# Reworking a minibinder against an HNH endonuclease

The target is an HNH endonuclease from Bradyrhizobium, or possibly one domain of it: MFKHGHSRDSGESPTYRSWVAMIQRCYDPASTSYESYGQRGITVCDRWRGHDGFENFLADVGERPSLKHSIDRIDNEGHYELSNCKWSTVKEQNRNRRSTRWVDFRGRTMSLAEAIELSGLPEARVKRRLYVYKWPLEDALAA

The starting binder has 92 residues: MDKRDIYIGAFYMEHKGKLYEIAYYVRRLSDDTVKVTFLLTEKDPKSSSPPKKRIKLEPKIMTKDEFEEKIEENGELQQKLKEKMEKILDKQ

The binder lays its beta strands across a patch of target helices and loops. In the middle are the target's hydrophobic W19, V20, I23 and Y27. Around them lie its Q24, D28 and P29, a loop carrying G41 and T43, and the oppositely charged D46 and R49.

All structures and binding effects described here are computed predictions, not measurements. Each step makes substitutions in the current lead, the best binder so far, and is compared with it.

## Step 1: A10->D, E21->K, K43->I

On the binder's first two strands, A10 grazes target R49, while E21 forms a salt bridge with it, close to target D46. Loop residue K43 hydrogen-bonds to target T43.

The variant comes out far behind in the prediction, with no reliable placement on the target. Lysine facing target R49 could turn attraction into repulsion, though the other substitutions may contribute.

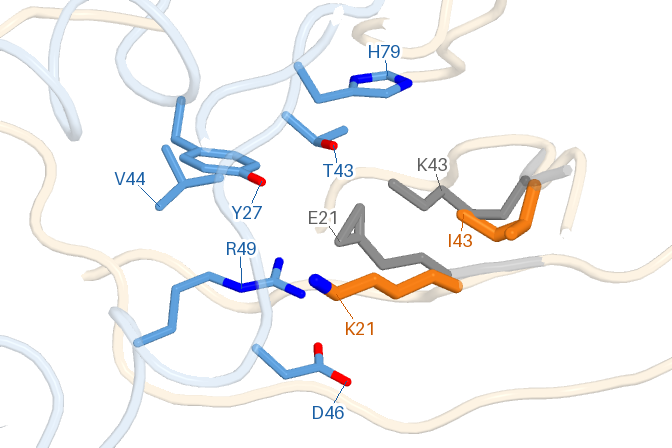
E21->K and K43->I, overlaid on the earlier pose near target T43, D46 and R49, with old side chains gray, new ones orange and target residues blue. In every panel, a dashed line is a polar contact in that particular model; the text goes by what most predictions agree on, which may be fewer bonds.

## Step 2: I8->V, R54->Y, K56->R

The binder's I8, on strand 1, nestles against target W19, I23, Y27 and R49. Its loop residue R54 hydrogen-bonds to the target backbone at C26 and G38, and its K56, on strand 4, meets target P29.

These changes are expected to hurt. The binder shifts, valine loses target W19 and I23, and tyrosine finds no lasting partner, while arginine keeps target P29. Thinner hydrophobic contact may be part of the cost.

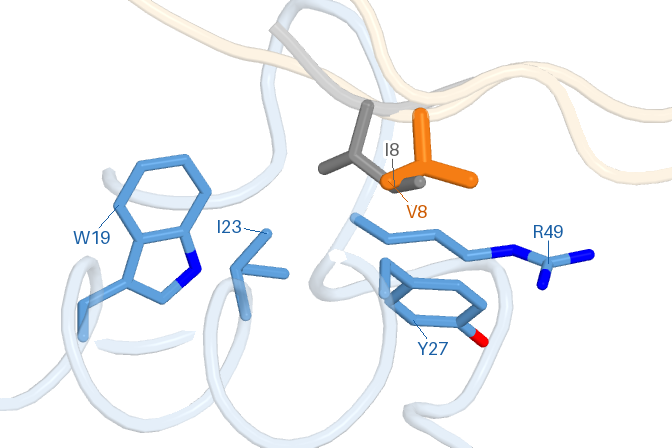
I8->V beside target W19, I23, Y27 and R49.

## Step 3: R4->L, I8->E, K56->Y

Binder loop residue R4 rests on target Y16, while I8 covers the hydrophobic center and K56 touches target P29.

The prediction puts this combination far behind and cannot settle on a bound arrangement. Burying glutamate's charge among nonpolar side chains is a plausible cause.

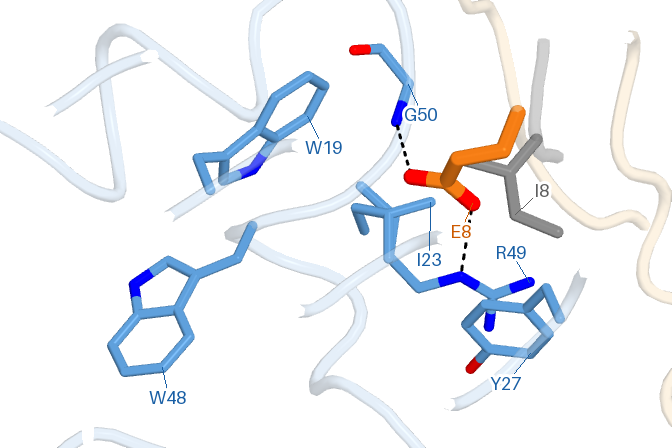
I8->E among target W19, I23, Y27 and R49.

## Step 4: I8->Y, E21->I, R27->V

Along with the central I8, this step replaces two strand 2 residues that form salt bridges: E21 with target R49, and R27 with target D28.

Together they are expected to hurt badly, and no dependable complex emerges. Tyrosine may crowd the center just as both charge pairs disappear.

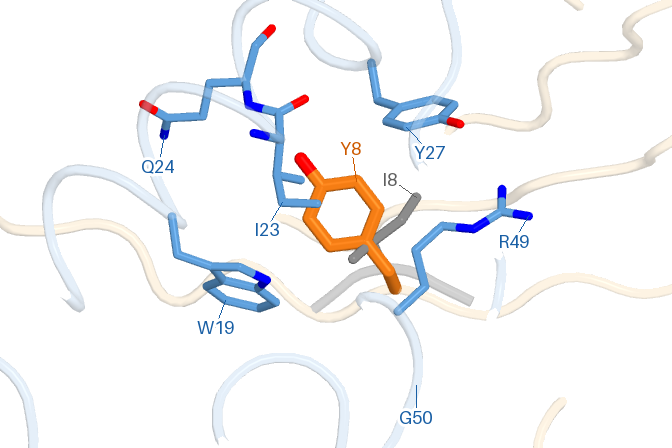
I8->Y, overlaid on the earlier pose, near target W19, I23 and Y27.

## Step 5: E21->D

This substitution shortens the binder's partner for target R49 by one carbon and keeps its charge.

It comes out far behind in the prediction. The salt bridge survives, but binder P51 loses target I42 and binder E72 gains a hydrogen bond to target H51. Charge alone seems insufficient: perhaps the shorter reach strains the fit elsewhere.

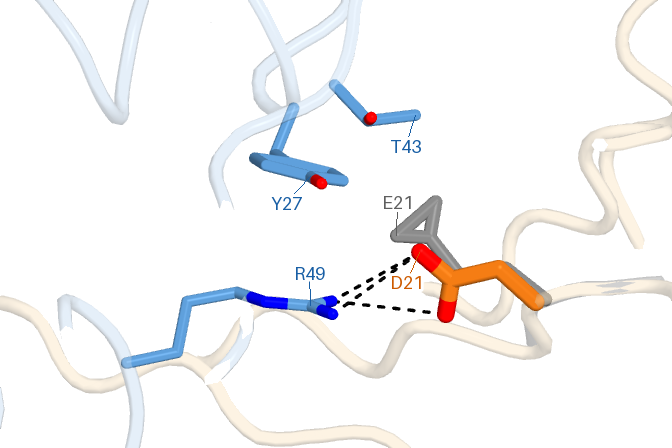
E21->D near target Y27, T43 and R49, with the old binder overlaid on the new pose.

## Step 6: R54->P

Besides its hydrogen bonds to the target backbone, binder R54 lies against target Y27, G38 and G41.

Proline is expected to help, and this variant becomes the current lead. P54 sits against target G38 and Q39, binder K53 also reaches Q39, and binder L39 gains target Y34. Some contacts go, including binder Y25's hydrogen bond to target D28. Proline restricts the backbone and may hold the loop in a shape that suits this edge.

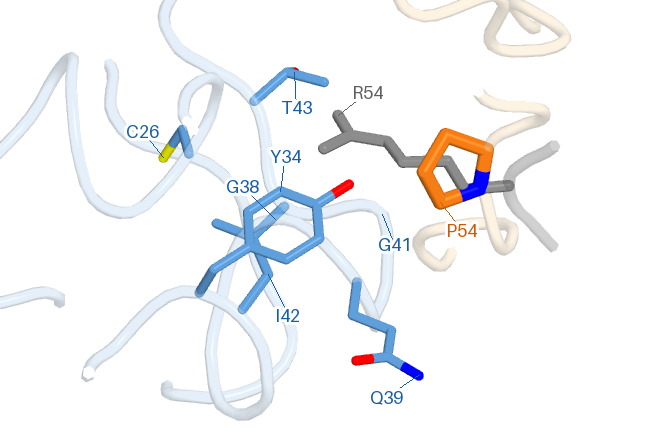
R54->P beside target C26, G38, Q39 and G41.

## Step 7: R27->K, T41->H, K64->E

In the current lead, neither R27 nor the helix residue K64 holds a steady contact, and T41 on strand 3 only brushes target T43.

The trio comes out ahead in the prediction and is carried forward. Binder K27 forms a salt bridge with target D28, H41 spans target Y27, G41 and T43, and E64 meets target F2. Each adds contact, so none can claim the gain alone.

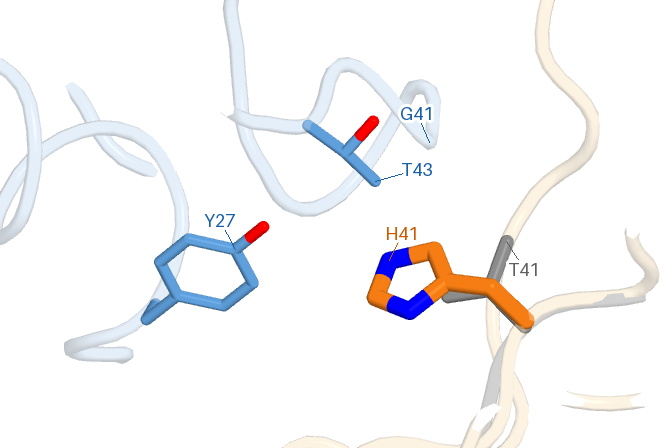
T41->H beside target Y27, G41 and T43.

## Step 8: K27->R, K52->E, P54->R

Binder K27 pairs with target D28. In the binder's loop, K52 skims target R40 and G41, and P54 touches target Q39.

This set is expected to hurt severely, leaving the binder's position uncertain. Undoing the helpful proline may contribute, but the starting binder docks in the model with both arginines, so K52->E or the combination is also suspect.

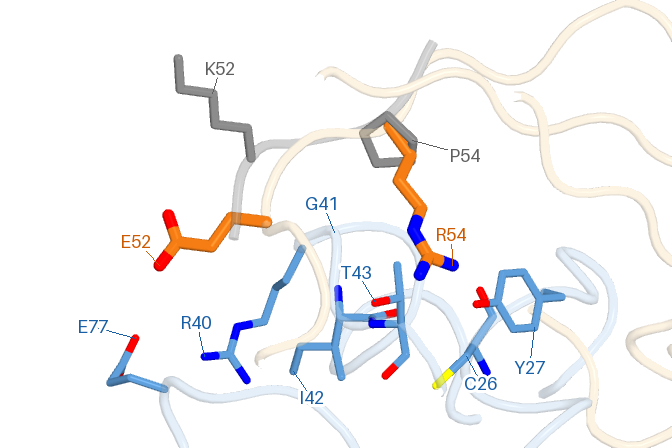
P54->R and K52->E, overlaid on the earlier pose, near target Y27, R40, G41 and E77.

## Step 9: I6->Y, A10->Y, F67->V

On binder strand 1, I6 contacts target V20 and I23, and A10 just reaches target R49. The helix's F67 touches target M1.

The result falls behind in the prediction. Y6 trades target I23 for Q24, Y10 meets target D46 and R49, and V67 loses target M1. Binder D5 and R28 also release target F2. The added contacts apparently do not repay the lost hydrophobic ones.

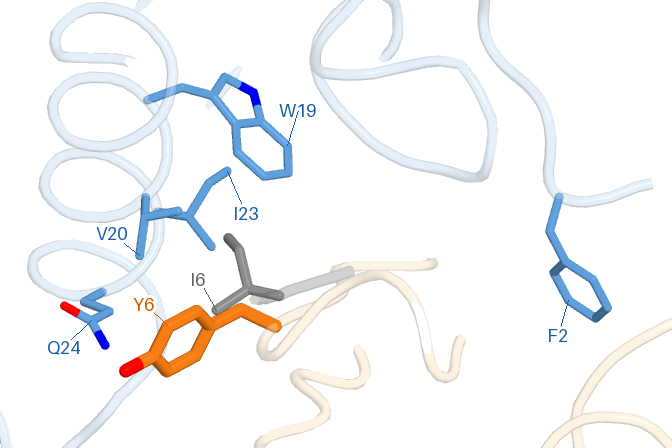
I6->Y beside target V20, I23 and Q24.

## Step 10: K3->R, D5->N, K43->R

All three sit in binder loops. K3 and K43 lightly touch target E12 and T43 respectively, and D5 lies against target F2.

Predicted binding is essentially unchanged, so the current lead stays. R3 grazes target S7, N5 loosens from target F2, and R43 approaches the like-charged target R49, which gains a hydrogen bond from binder Y12. Small gains and losses may cancel.

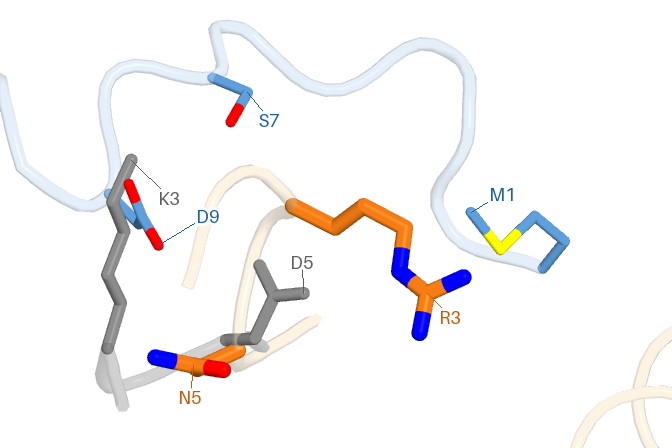
K3->R and D5->N near target M1, S7 and D9, with the old binder overlaid on the new pose.

## Step 11: E21->R, R28->E, E72->M

Binder E21 pairs with target R49, R28 on the same strand leans on target F2, and E72 in the helix skims target M1.

The variant lands far behind in the prediction, without a trustworthy binding mode. As in step 1, a positive charge facing target R49 is a likely contributor.

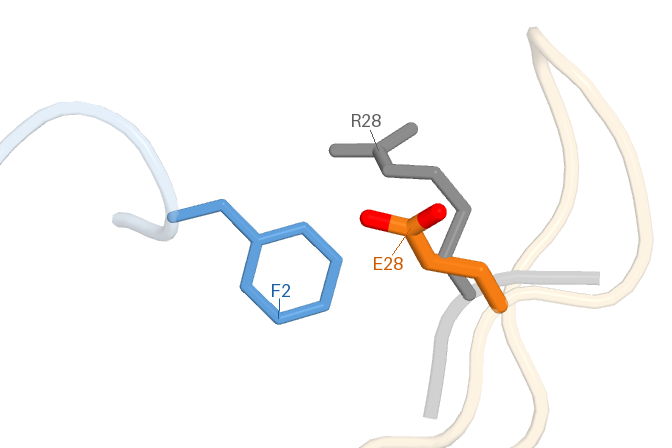
R28->E, overlaid on the earlier pose, beside target F2.

## Step 12: Y25->V

Binder Y25, on strand 2, stretches across target I23, Q24, Y27 and D28, hydrogen-bonding to Q24 and D28 in the current lead.

Valine is expected to hurt greatly. It reaches only target Y27, while binder I6 loses target V20 and binder R28 loses target F2. Tyrosine probably suits this spot because its ring covers nonpolar surface while its hydroxyl serves the polar rim.

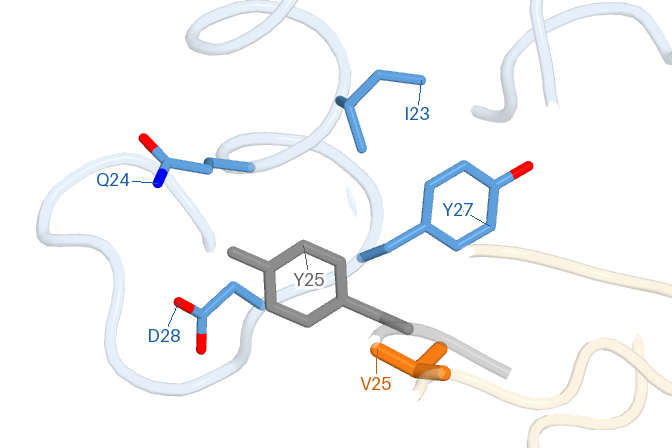
Y25->V beside target I23, Q24, Y27 and D28.

## Step 13: I8->T

Here binder I8 changes alone. It contacts target W19, I23, Y27 and R49, and shares a backbone hydrogen bond with target G50.

Threonine comes out behind in the prediction. The backbone bond remains, but contact with target W19 and Y27 disappears, suggesting that the smaller, more polar side chain fills this space poorly.

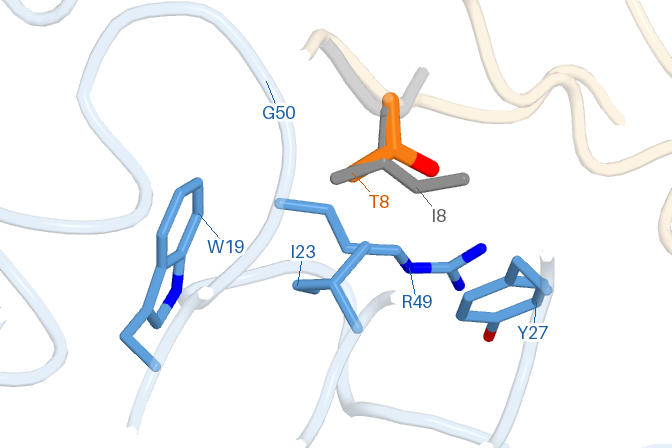
I8->T among target W19, I23, Y27, R49 and G50.

## Step 14: E21->S, V26->Q, T37->L

In the binder's sheet, E21 bridges to target R49, V26 touches target F2, and T37 touches target P29.

Replacing them is expected to hurt heavily, and no convincing docked structure results. Serine cannot form the salt bridge, although its share of the damage cannot be separated out.

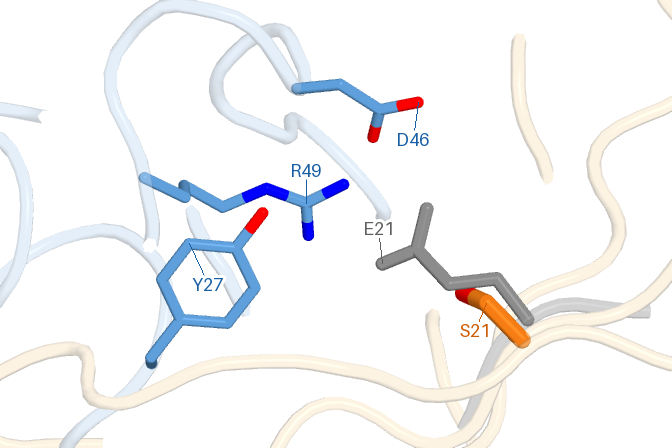
E21->S, overlaid on the earlier pose, near target Y27, D46 and R49.

## Step 15: Y7->A, L39->R, P54->V

Binder Y7, on strand 1, contacts target F2 and G50. L39, on strand 3, rests on target Y27, and P54 on target Q39.

The prediction leaves this variant far behind. A7 touches target M1 and F2, and V54 makes only glancing contact. R39 hydrogen-bonds to the target backbone at C26, G41 and I42, but binder H41 loses target Y27 and G41. Arginine may be displacing a useful neighbor.

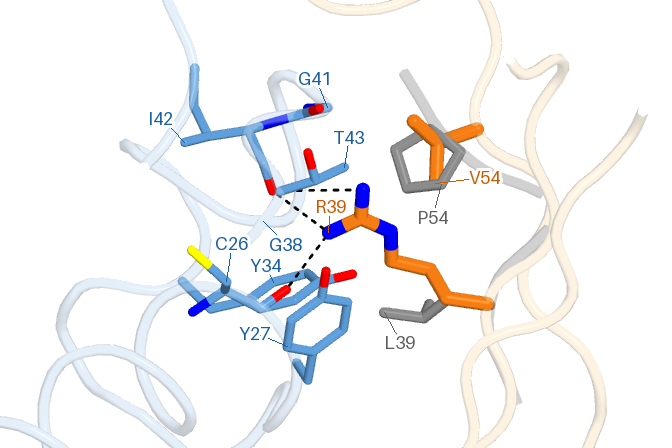
L39->R and P54->V near target C26, Y27, G38, G41 and I42.

## Step 16: Y7->F, I8->F, L39->F

Binder Y7 lies against target F2 and G50, while binder I8 and L39 both contact target Y27.

Three phenylalanines are expected to hurt substantially. F39 adds target P29 and Y34, but F7 loses target G50, and F8 loses target W19, I23 and the backbone bond to G50. A ring may be too bulky at position 8, consistent with step 4.

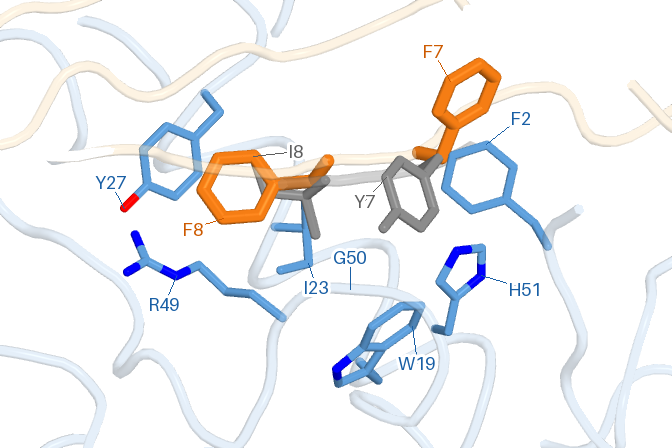
I8->F and Y7->F near target F2, W19, I23, Y27 and G50.

## Step 17: E21->G, H41->Y, E64->L

Binder E21 pairs with target R49, H41 covers target Y27, G41 and T43, and E64 touches target F2.

This design finishes far behind in the prediction, with its placement unresolved. Glycine removes the salt bridge and tends to destabilize strands, though the other substitutions may matter too.

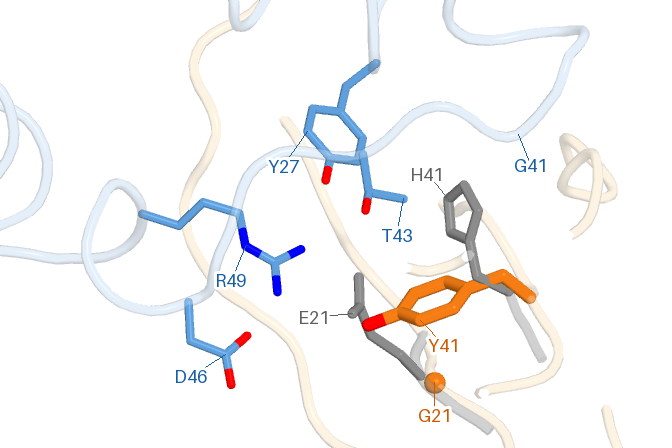
H41->Y and E21->G, overlaid on the earlier pose, near target Y27, T43 and R49.

## Step 18: D2->Y, Y12->P, K56->V

Binder D2, in the opening loop, has no stable partner. Y12, on strand 1, hydrogen-bonds to target D46, and K56 contacts target P29.

The variant comes out ahead in the prediction and becomes the current lead. Y2 lies against target R8, and binder E72 settles against target M1. However, P12 makes no lasting contact, V56 only brushes target P29 and Y34, and binder K27 loses its salt bridge. Tyrosine against arginine is often favorable, but the contacts do not fully explain the gain.

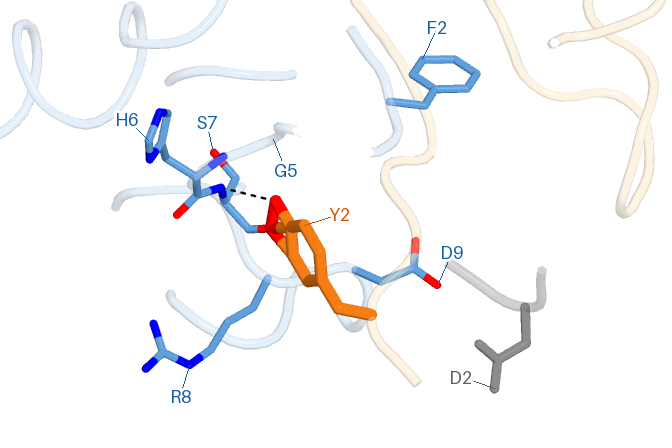
D2->Y near target H6, S7, R8 and D9, with the old binder overlaid on the new pose.

## The final design

The best design overall comes from step 18: MYKRDIYIGAFPMEHKGKLYEIAYYVKRLSDDTVKVTFLLHEKDPKSSSPPKKPIVLEPKIMTEDEFEEKIEENGELQQKLKEKMEKILDKQ

It carries D2->Y, Y12->P, R27->K, T41->H, R54->P, K56->V and K64->E. It comes out far ahead of the starting binder in the prediction, with a confidently modelled interface.

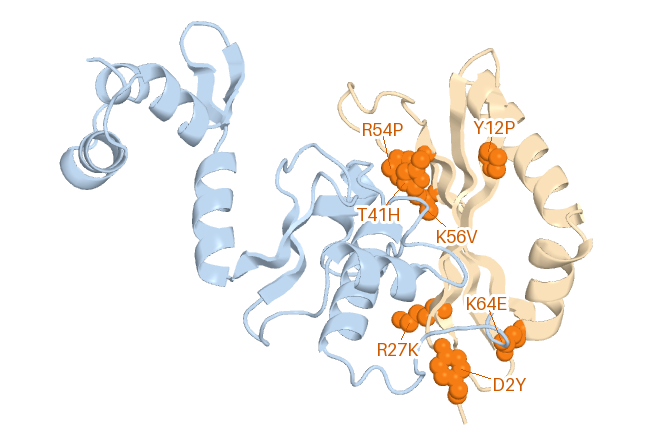
The final complex, with the target pale blue, the binder pale orange and side chains that differ from the start as orange spheres.

## What this target wants from a binder

The predictions favor a sheet fitted closely over target I23 and Y27. At binder position 8 they prefer isoleucine, which is nonpolar and reaches across the hydrophobic center. At 25 they prefer tyrosine, with its broad ring and hydrogen bond to target Q24. At 21 they prefer glutamate, apparently for both its charge and its reach toward target R49.

Around that core, they favor proline at binder position 54, against target G38 and Q39. The best design also places L39 and H41 against target Y27, Y2 against target R8, and Y7, V26, R28 and E64 around target F2. Support for these comes only from combined substitutions.

The predictions argue against shrinking binder Y25, shortening E21 or making position 8 polar. Less directly, they discourage aromatic rings at 8, neutral or positive residues at 21, and arginine at 39. Extra contacts at the rim appear worthwhile only when the central fit is preserved.